The target is tail assembly protein E from Escherichia phage P2.

Target sequence: MNKENVITLDNPVKRGEQVIEQVTLMKPSAGTLRGVSLAAVANSEVDALIKVLPRMTAPMLTEQEVAALELPDLVALAGKVVGFLSPNSVQ

Starting minibinder sequence: PTRRERLQLLLSNARDFLRGQYAILDYFDRNGIDDAAAAVHRTTQRLVAYMEARERRLEAALAQ

A model of the two together, with the target as the first chain:
């Protein structure tokens, strides 16, 4: 339970000497999605993810950092975002 | 973390992702896909295909 929302990055994010190897996805509120199309987030559109992920990650990733993520990391994060928002959380 | 421990964490991430997406695909298989859901269904299939390939590569790396 306590680690279900932690994603290990295949390619850690570097900020000078700081290295972010893991991010925790926080459960979004309606405010988290403000100004972003829910349909675009549900479809994992890259532009929507770039706007939403900074609002949902700890440590916070910037939009520039999200835009620079390698594909395996972006897809893993997208899956968590969709999981929080999915009307099909039937299991 | 060791190389093996890191690979196990990445594999766990991939498997968690797939579990969620398989539940979504199972929902579509059982209930059908109307026009409003078609884009979501297509995106889900593509992400599943991508992450299944990554799962296989991670498993192969752990077997080395």
């Amino acid at each position: 339970m306590n680690k279900e929302n932690v994603i290990t990055l295949d390619n850690p994010v570097k900020r000078g000497e700081q290295v972010i190897e893991q991010v925790t996805l926080m459960k979004p509120s309606a405010g988290t999605l403000r100004g972003v199309s829910l349909a675009a987030v549900a479809n994992s559109e890259v532009d929507a993810l770039i706007k939403v992920l900074p609002r949902m990650t700890a440590p916070m990733l910037t939009e520039q950092e999200v835009a620079a993520l390698e594909l395996p990391d972006l897809v893993a994060l997208a899956g968590k975002v969709v999981g929080f928002l999915s009307p099909n959380s039937v299991q | 973390p060791t190389r093996r421990e890191r690979l196990q964490l990445l594999l766990s991430n991939a498997r968690d992702f797939l579990r969620g997406q398989y539940a979504i695909l199972d929902y579509f298989d059982r209930n059908g896909i109307d026009d409003a859901a078609a884009a979501v269904h297509r995106t889900t299939q593509r992400l599943v295909a991508y992450m299944e390939a990554r799962e296989r590569r991670l498993e192969a790396a752990l077997a080395q």

Nothing here is measured in the laboratory: the structures and all effects on binding are a model's predictions.

We begin with Gln21→Asn, in the binder's first helix. The starting design, our initial reference, has no reliable placement on the target, so we cannot say what Gln21 touches. The substitution is predicted to boost binding greatly, and this variant becomes the reference. The binder now takes up a defined position, with Asn21 just grazing target Gly79. Asparagine keeps the amide but is one methylene shorter, which may let the helix lie closer to the target.

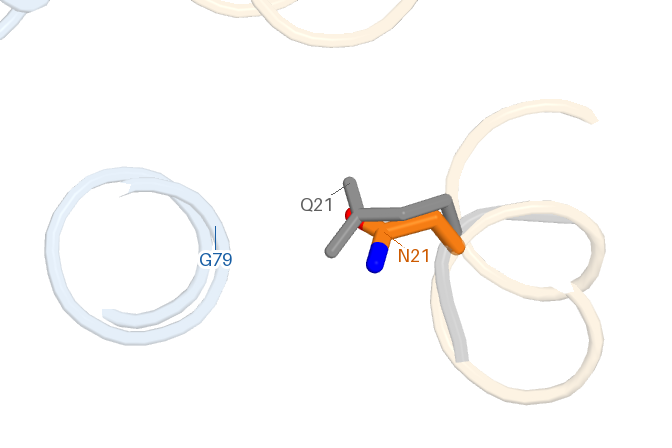
Gln21→Asn near target Gly79, with the old binder superimposed on the new pose, the old side chain in gray, the new one in orange and the target in blue. Each close-up shows one of several predicted models, with close polar atoms joined by dashes; the text goes by what most predictions agree on, which may be fewer bonds.

Next comes Arg54→Val, in the second helix, where the arginine forms a salt bridge with target Asp10 and rests against target Pro72. This is expected to hurt badly, so Arg54 stays. The model can no longer place the binder with confidence. Valine is probably too short to reach either partner, and its branching next to the backbone suits a helix poorly.

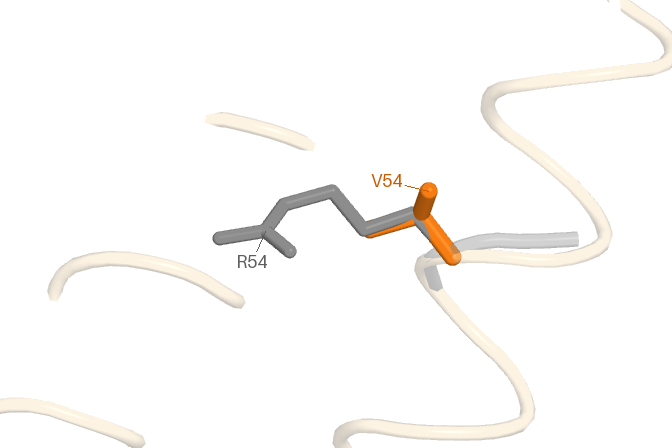
Arg54→Val, with the old binder superimposed on the new pose and no target residue near enough to draw.

One turn back along that helix, Met51→Leu replaces a side chain that lies against target Pro72 and Val75. The substitution is predicted to diminish binding sharply, and we keep methionine. No dependable complex emerges. Both residues are hydrophobic, so shape is the likely issue: a slender, flexible methionine may fit where a forked leucine cannot.

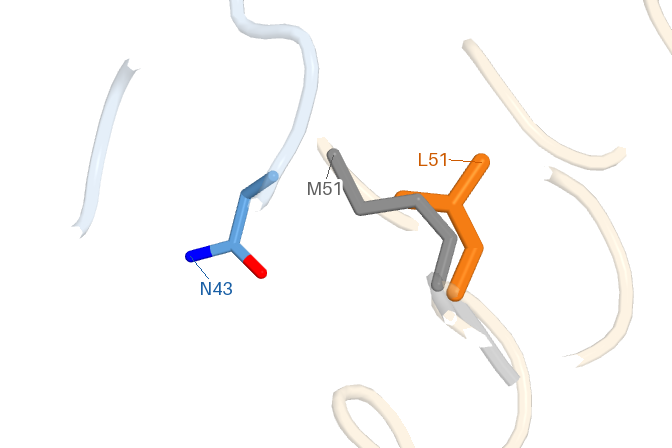
Met51→Leu with target Asn43, the old binder overlaid on the new pose.

With Arg54→His, we return to the arginine that pairs with target Asp10 and touches Pro72. Predicted binding is essentially unchanged, and the reference stands. Histidine gives up the salt bridge but still meets Pro72. Elsewhere, binder Ile24 gains contact with target Gln91, while binder Met51 loses it with Pro72. The salt bridge therefore looks dispensable, and valine's trouble more likely lies in its short reach or its effect on the helix.

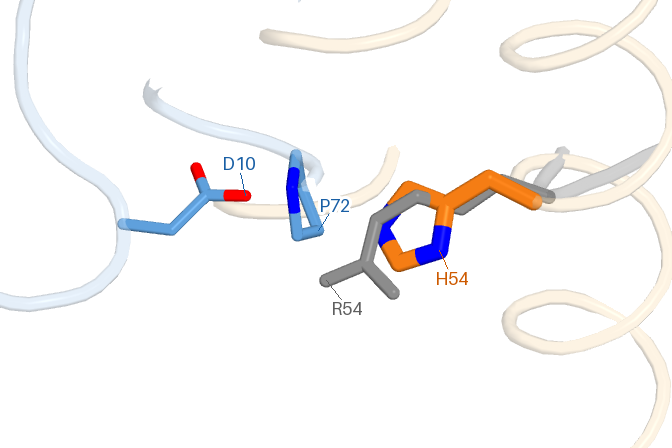
Arg54→His beside target Asp10 and Pro72.

Now consider Phe28→Leu, late in the first helix, where the aromatic ring leans on target Pro87. We expect this one to hurt severely, so Phe28 is retained. The variant has no well-defined position on the target. Leucine may lack the broad, flat surface needed to cover the proline or to support the binder's own fold.

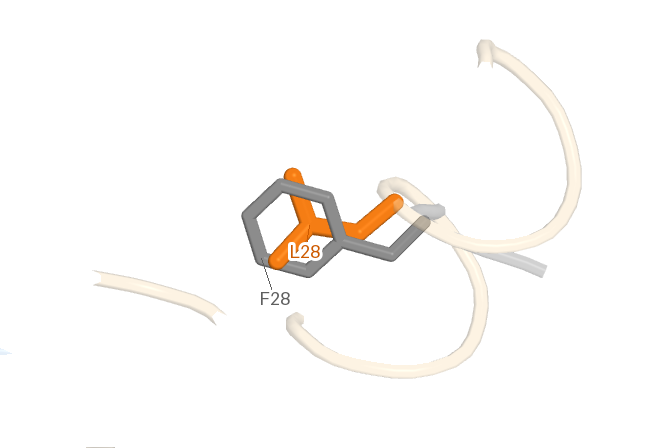
Phe28→Leu, with the old binder overlaid on the new pose and no target residue within drawing range.

In the second helix, Val40→Phe alters a residue nestled among target Val82, Leu85 and Ser86. It is predicted to diminish binding greatly, and valine stays. The binder's placement becomes uncertain, leaving no new contacts to trust. A plausible reading is that valine already fills the available space, and a phenyl ring forces the surfaces apart.

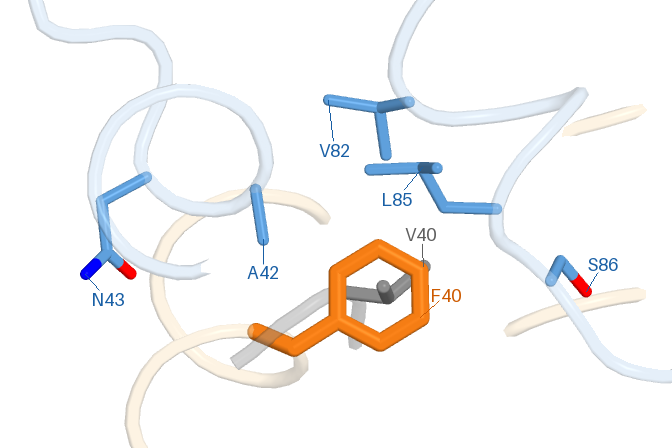
Val40→Phe among target Ala42, Asn43, Val82, Leu85 and Ser86.

Ile24→Arg takes us to a first-helix residue that only brushes target Gly83 and Ser86. The substitution is expected to hurt a great deal and is not carried forward. The model finds no convincing way to seat this variant. Light contact need not mean spare room, and a long, charged side chain may be hard to accommodate so near the target's backbone.

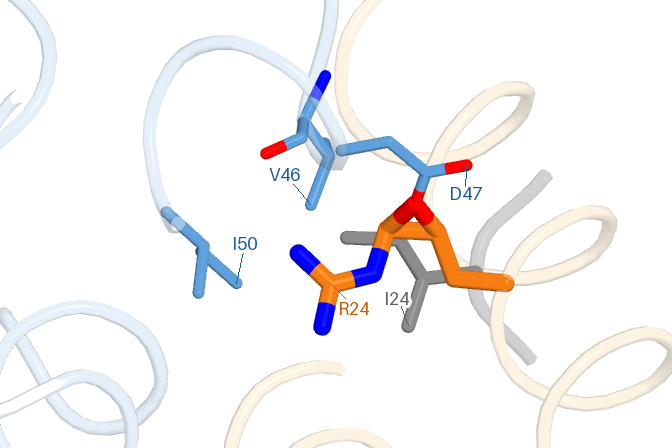
Ile24→Arg with target Val46, Asp47 and Ile50, the old binder superimposed on the new pose.

Tyr50→Trp exchanges aromatic residues in the second helix, where tyrosine covers target Leu71, Pro72 and Val75. This probably diminishes predicted binding, though with some doubt, and Tyr50 remains. Tryptophan touches the same residues, while binder Met51 loses its contact with Pro72. The larger ring might crowd its neighbor, but Arg54→His loses that same contact at no apparent cost, so the contacts do not settle the reason.

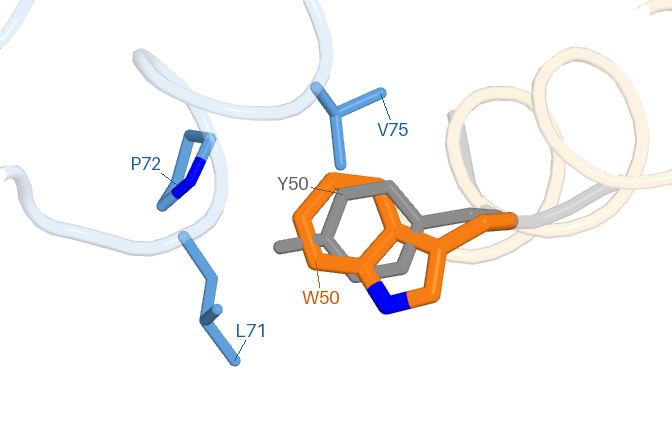
Tyr50→Trp against target Leu71, Pro72 and Val75.

We move to the loop between the binder's helices for Ala37→Leu, where alanine sits against target Pro87. The substitution is predicted to boost binding, and the new reference carries both Asn21 and Leu37. Leucine also meets Pro87, presumably covering more of its nonpolar ring than a methyl group can. Binder Phe28 loses touch with that proline, which suggests that its importance goes beyond this particular contact.

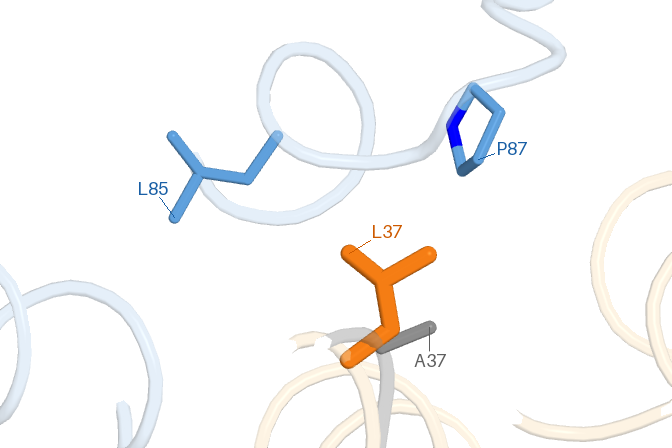
Ala37→Leu near target Leu85 and Pro87.

At the same loop position, Leu37→Tyr replaces the leucine resting on target Pro87. This is expected to help slightly, so Tyr37 joins Asn21 in the reference. Tyrosine reaches target Ser86 as well as Pro87, and binder Phe28 regains its contact with the proline. A flat ring may spread along this target loop while leaving room for the phenylalanine.

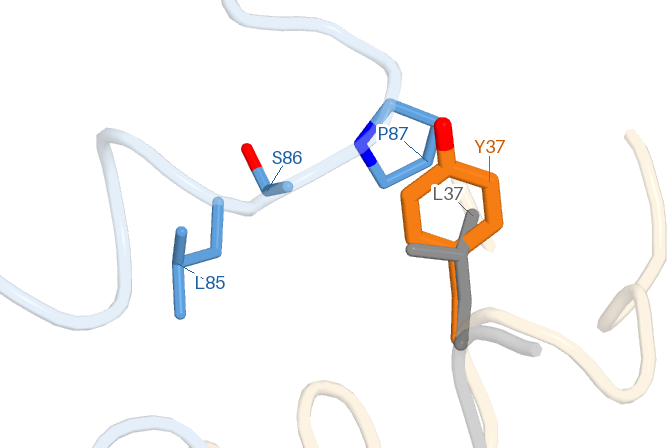
Leu37→Tyr alongside target Leu85, Ser86 and Pro87.

Thr43→Ser removes a methyl group in the second helix. The threonine hydrogen-bonds to the backbone of target Ala42 and touches target Asn43 and Val82. The model predicts no appreciable change in binding, and we keep Thr43. Serine preserves those interactions and adds hydrogen bonds to the target's Asn43 backbone and to Ser44. Binder Ala39 now meets target Ala42, while binder Met51 slips off target Pro72. The shared hydroxyl may be what matters, with the extra bonds largely replacing bonds to water.

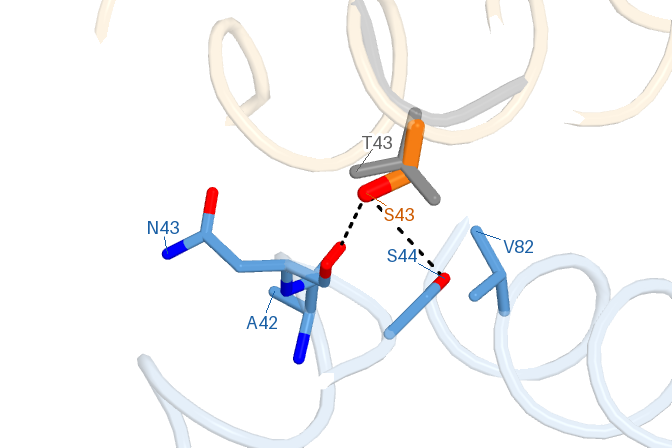
Thr43→Ser among target Ala42, Asn43, Ser44 and Val82.

Ile24→Arg is now applied to the reference containing Tyr37, in which the first-helix isoleucine lightly skims target Gly83, Ser86 and Asn88. It is predicted to diminish binding drastically, so isoleucine stays. Once again, no trustworthy arrangement of the two proteins results. Seeing this in both backgrounds supports the inference that arginine's length or charge is unsuited to the site.

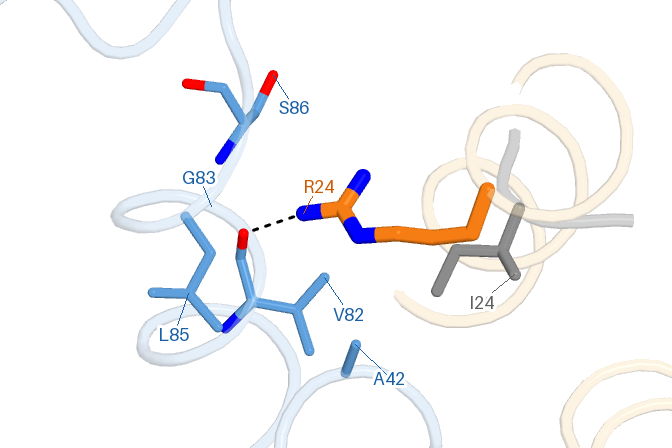
Ile24→Arg with target Ala42, Val82, Gly83, Leu85 and Ser86.

A turn earlier in that helix, Asn21→Arg changes the residue in glancing contact with target Gly79. This variant is expected to hurt binding severely, and Asn21 is kept. The binder again lacks a reliable position. Arginine and glutamine are both longer than asparagine, and neither gives a defined complex. Glycine has no side chain, so the helices may approach closely here and leave space only for a compact residue.

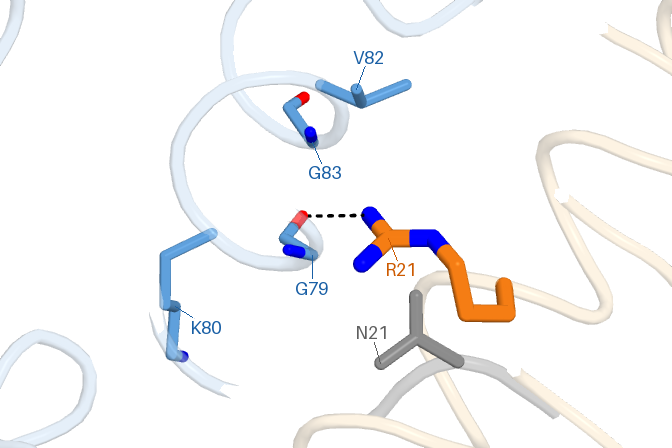
Asn21→Arg near target Gly79, Lys80, Val82 and Gly83.

Tyr27→Gly removes a first-helix side chain that lies across target Pro87 and Asn88. Predicted binding holds about steady, and the reference keeps its tyrosine. Glycine makes no lasting contact with the target, although binder Arg30 gains a hydrogen bond to target Gln91. Either the ring contributes little, or the new bond offsets its loss.

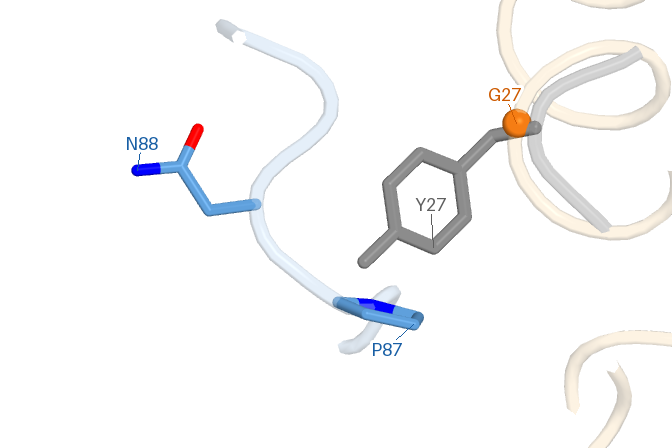
Tyr27→Gly beside target Pro87 and Asn88.

Tyr27→Trp puts a larger ring in place of that same tyrosine over target Pro87 and Asn88. It is expected neither to help nor to hurt, so the reference is unchanged. Tryptophan keeps both contacts, while binder Tyr37 loses touch with target Ser86. With glycine, tyrosine and tryptophan all faring alike, this looks like a tolerant edge of the interface.

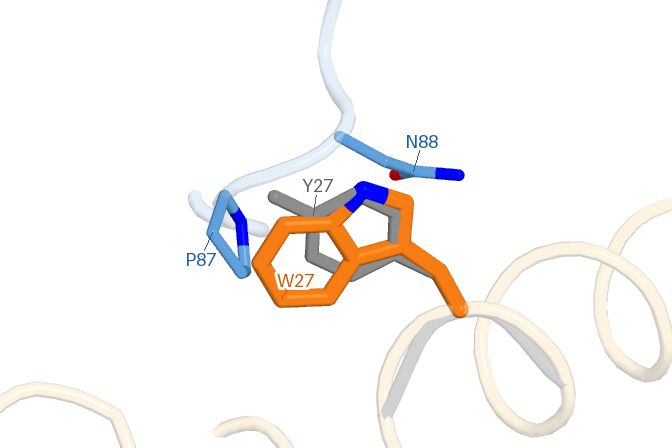
Tyr27→Trp beside target Pro87 and Asn88.

Early in the first helix, Leu10→Arg replaces a leucine that leans against target Asp10. The substitution is predicted to leave binding much as it is, and Leu10 remains. Arginine still touches Asp10 and adds a hydrogen bond to target Asn11, while binder Met51 picks up target Ala76. However, binder Arg6 loses its hydrogen bonds to Asn11 and the Asp10 backbone. One arginine seems to take over from the other, with little net gain.

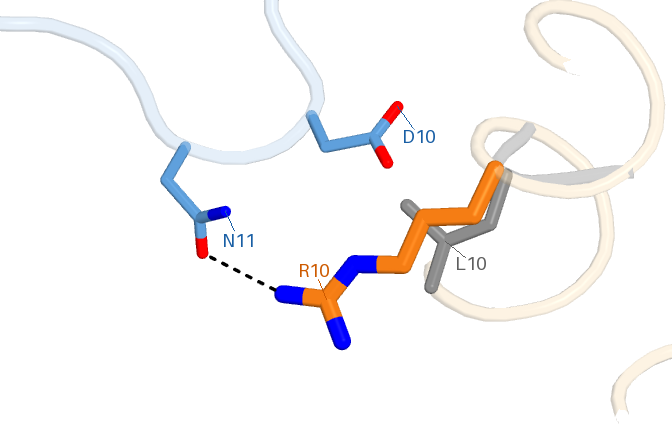
Leu10→Arg near target Asp10 and Asn11.

The best design overall is therefore the variant carrying Gln21→Asn and Ala37→Tyr, the latter by way of leucine. It has a confidently modelled interface and is predicted to bind far better than the starting design.

Final sequence: PTRRERLQLLLSNARDFLRGNYAILDYFDRNGIDDAYAAVHRTTQRLVAYMEARERRLEAALAQ

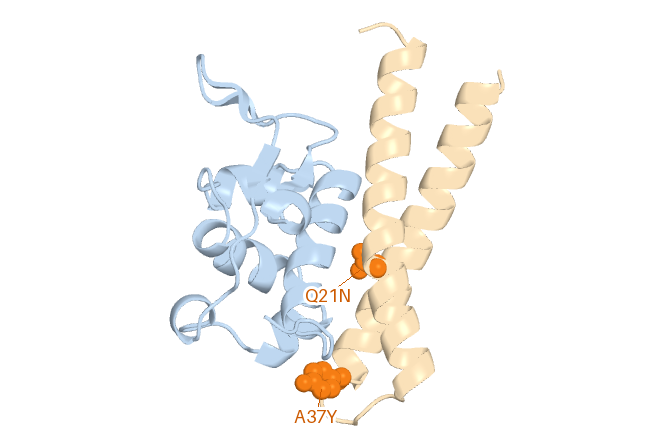
The whole final complex, with the target in pale blue, the binder in pale orange and the side chains introduced by Gln21→Asn and Ala37→Tyr as orange spheres.

So what does this target want from a binder? The predictions favor a close, mostly nonpolar fit along the target helix running from Leu71 to Leu85. Binder Phe17, Leu47, Tyr50 and Met51 gather around target Val75, while binder Val40 sits against target Val82 and Leu85. Phe17 and Leu47 are never varied, so their roles rest on the modelled structure alone. Among the residues compared, the preferred ones are a compact asparagine at binder position 21, a flexible methionine at 51, a small valine at 40, isoleucine at 24 and probably tyrosine at 50. Around target Pro87, the predictions favor phenylalanine at binder position 28 and a sizeable side chain at 37, with tyrosine slightly ahead of leucine.

Polar contacts flank this core. Binder Arg6 and Asn13 engage the target stretch from Thr8 to Asn11, and binder Arg42, Thr43 and Arg46 meet the target around Ala42 and Asn43. Where these flanks are varied, there is some latitude: serine serves at binder position 43, arginine at 10 and histidine at 54, while position 27, beside the target's Pro87 loop, accepts very different sizes. Added hydrogen bonds bring no evident predicted gain in these variants.

The predictions argue against longer side chains at binder position 21, arginine at 24, a bulky ring at 40, valine at 54, and leucine as a stand-in for Phe28 or Met51. They favor keeping side chains compact where the helices come close, and adding surface where the binder's loop meets target Pro87.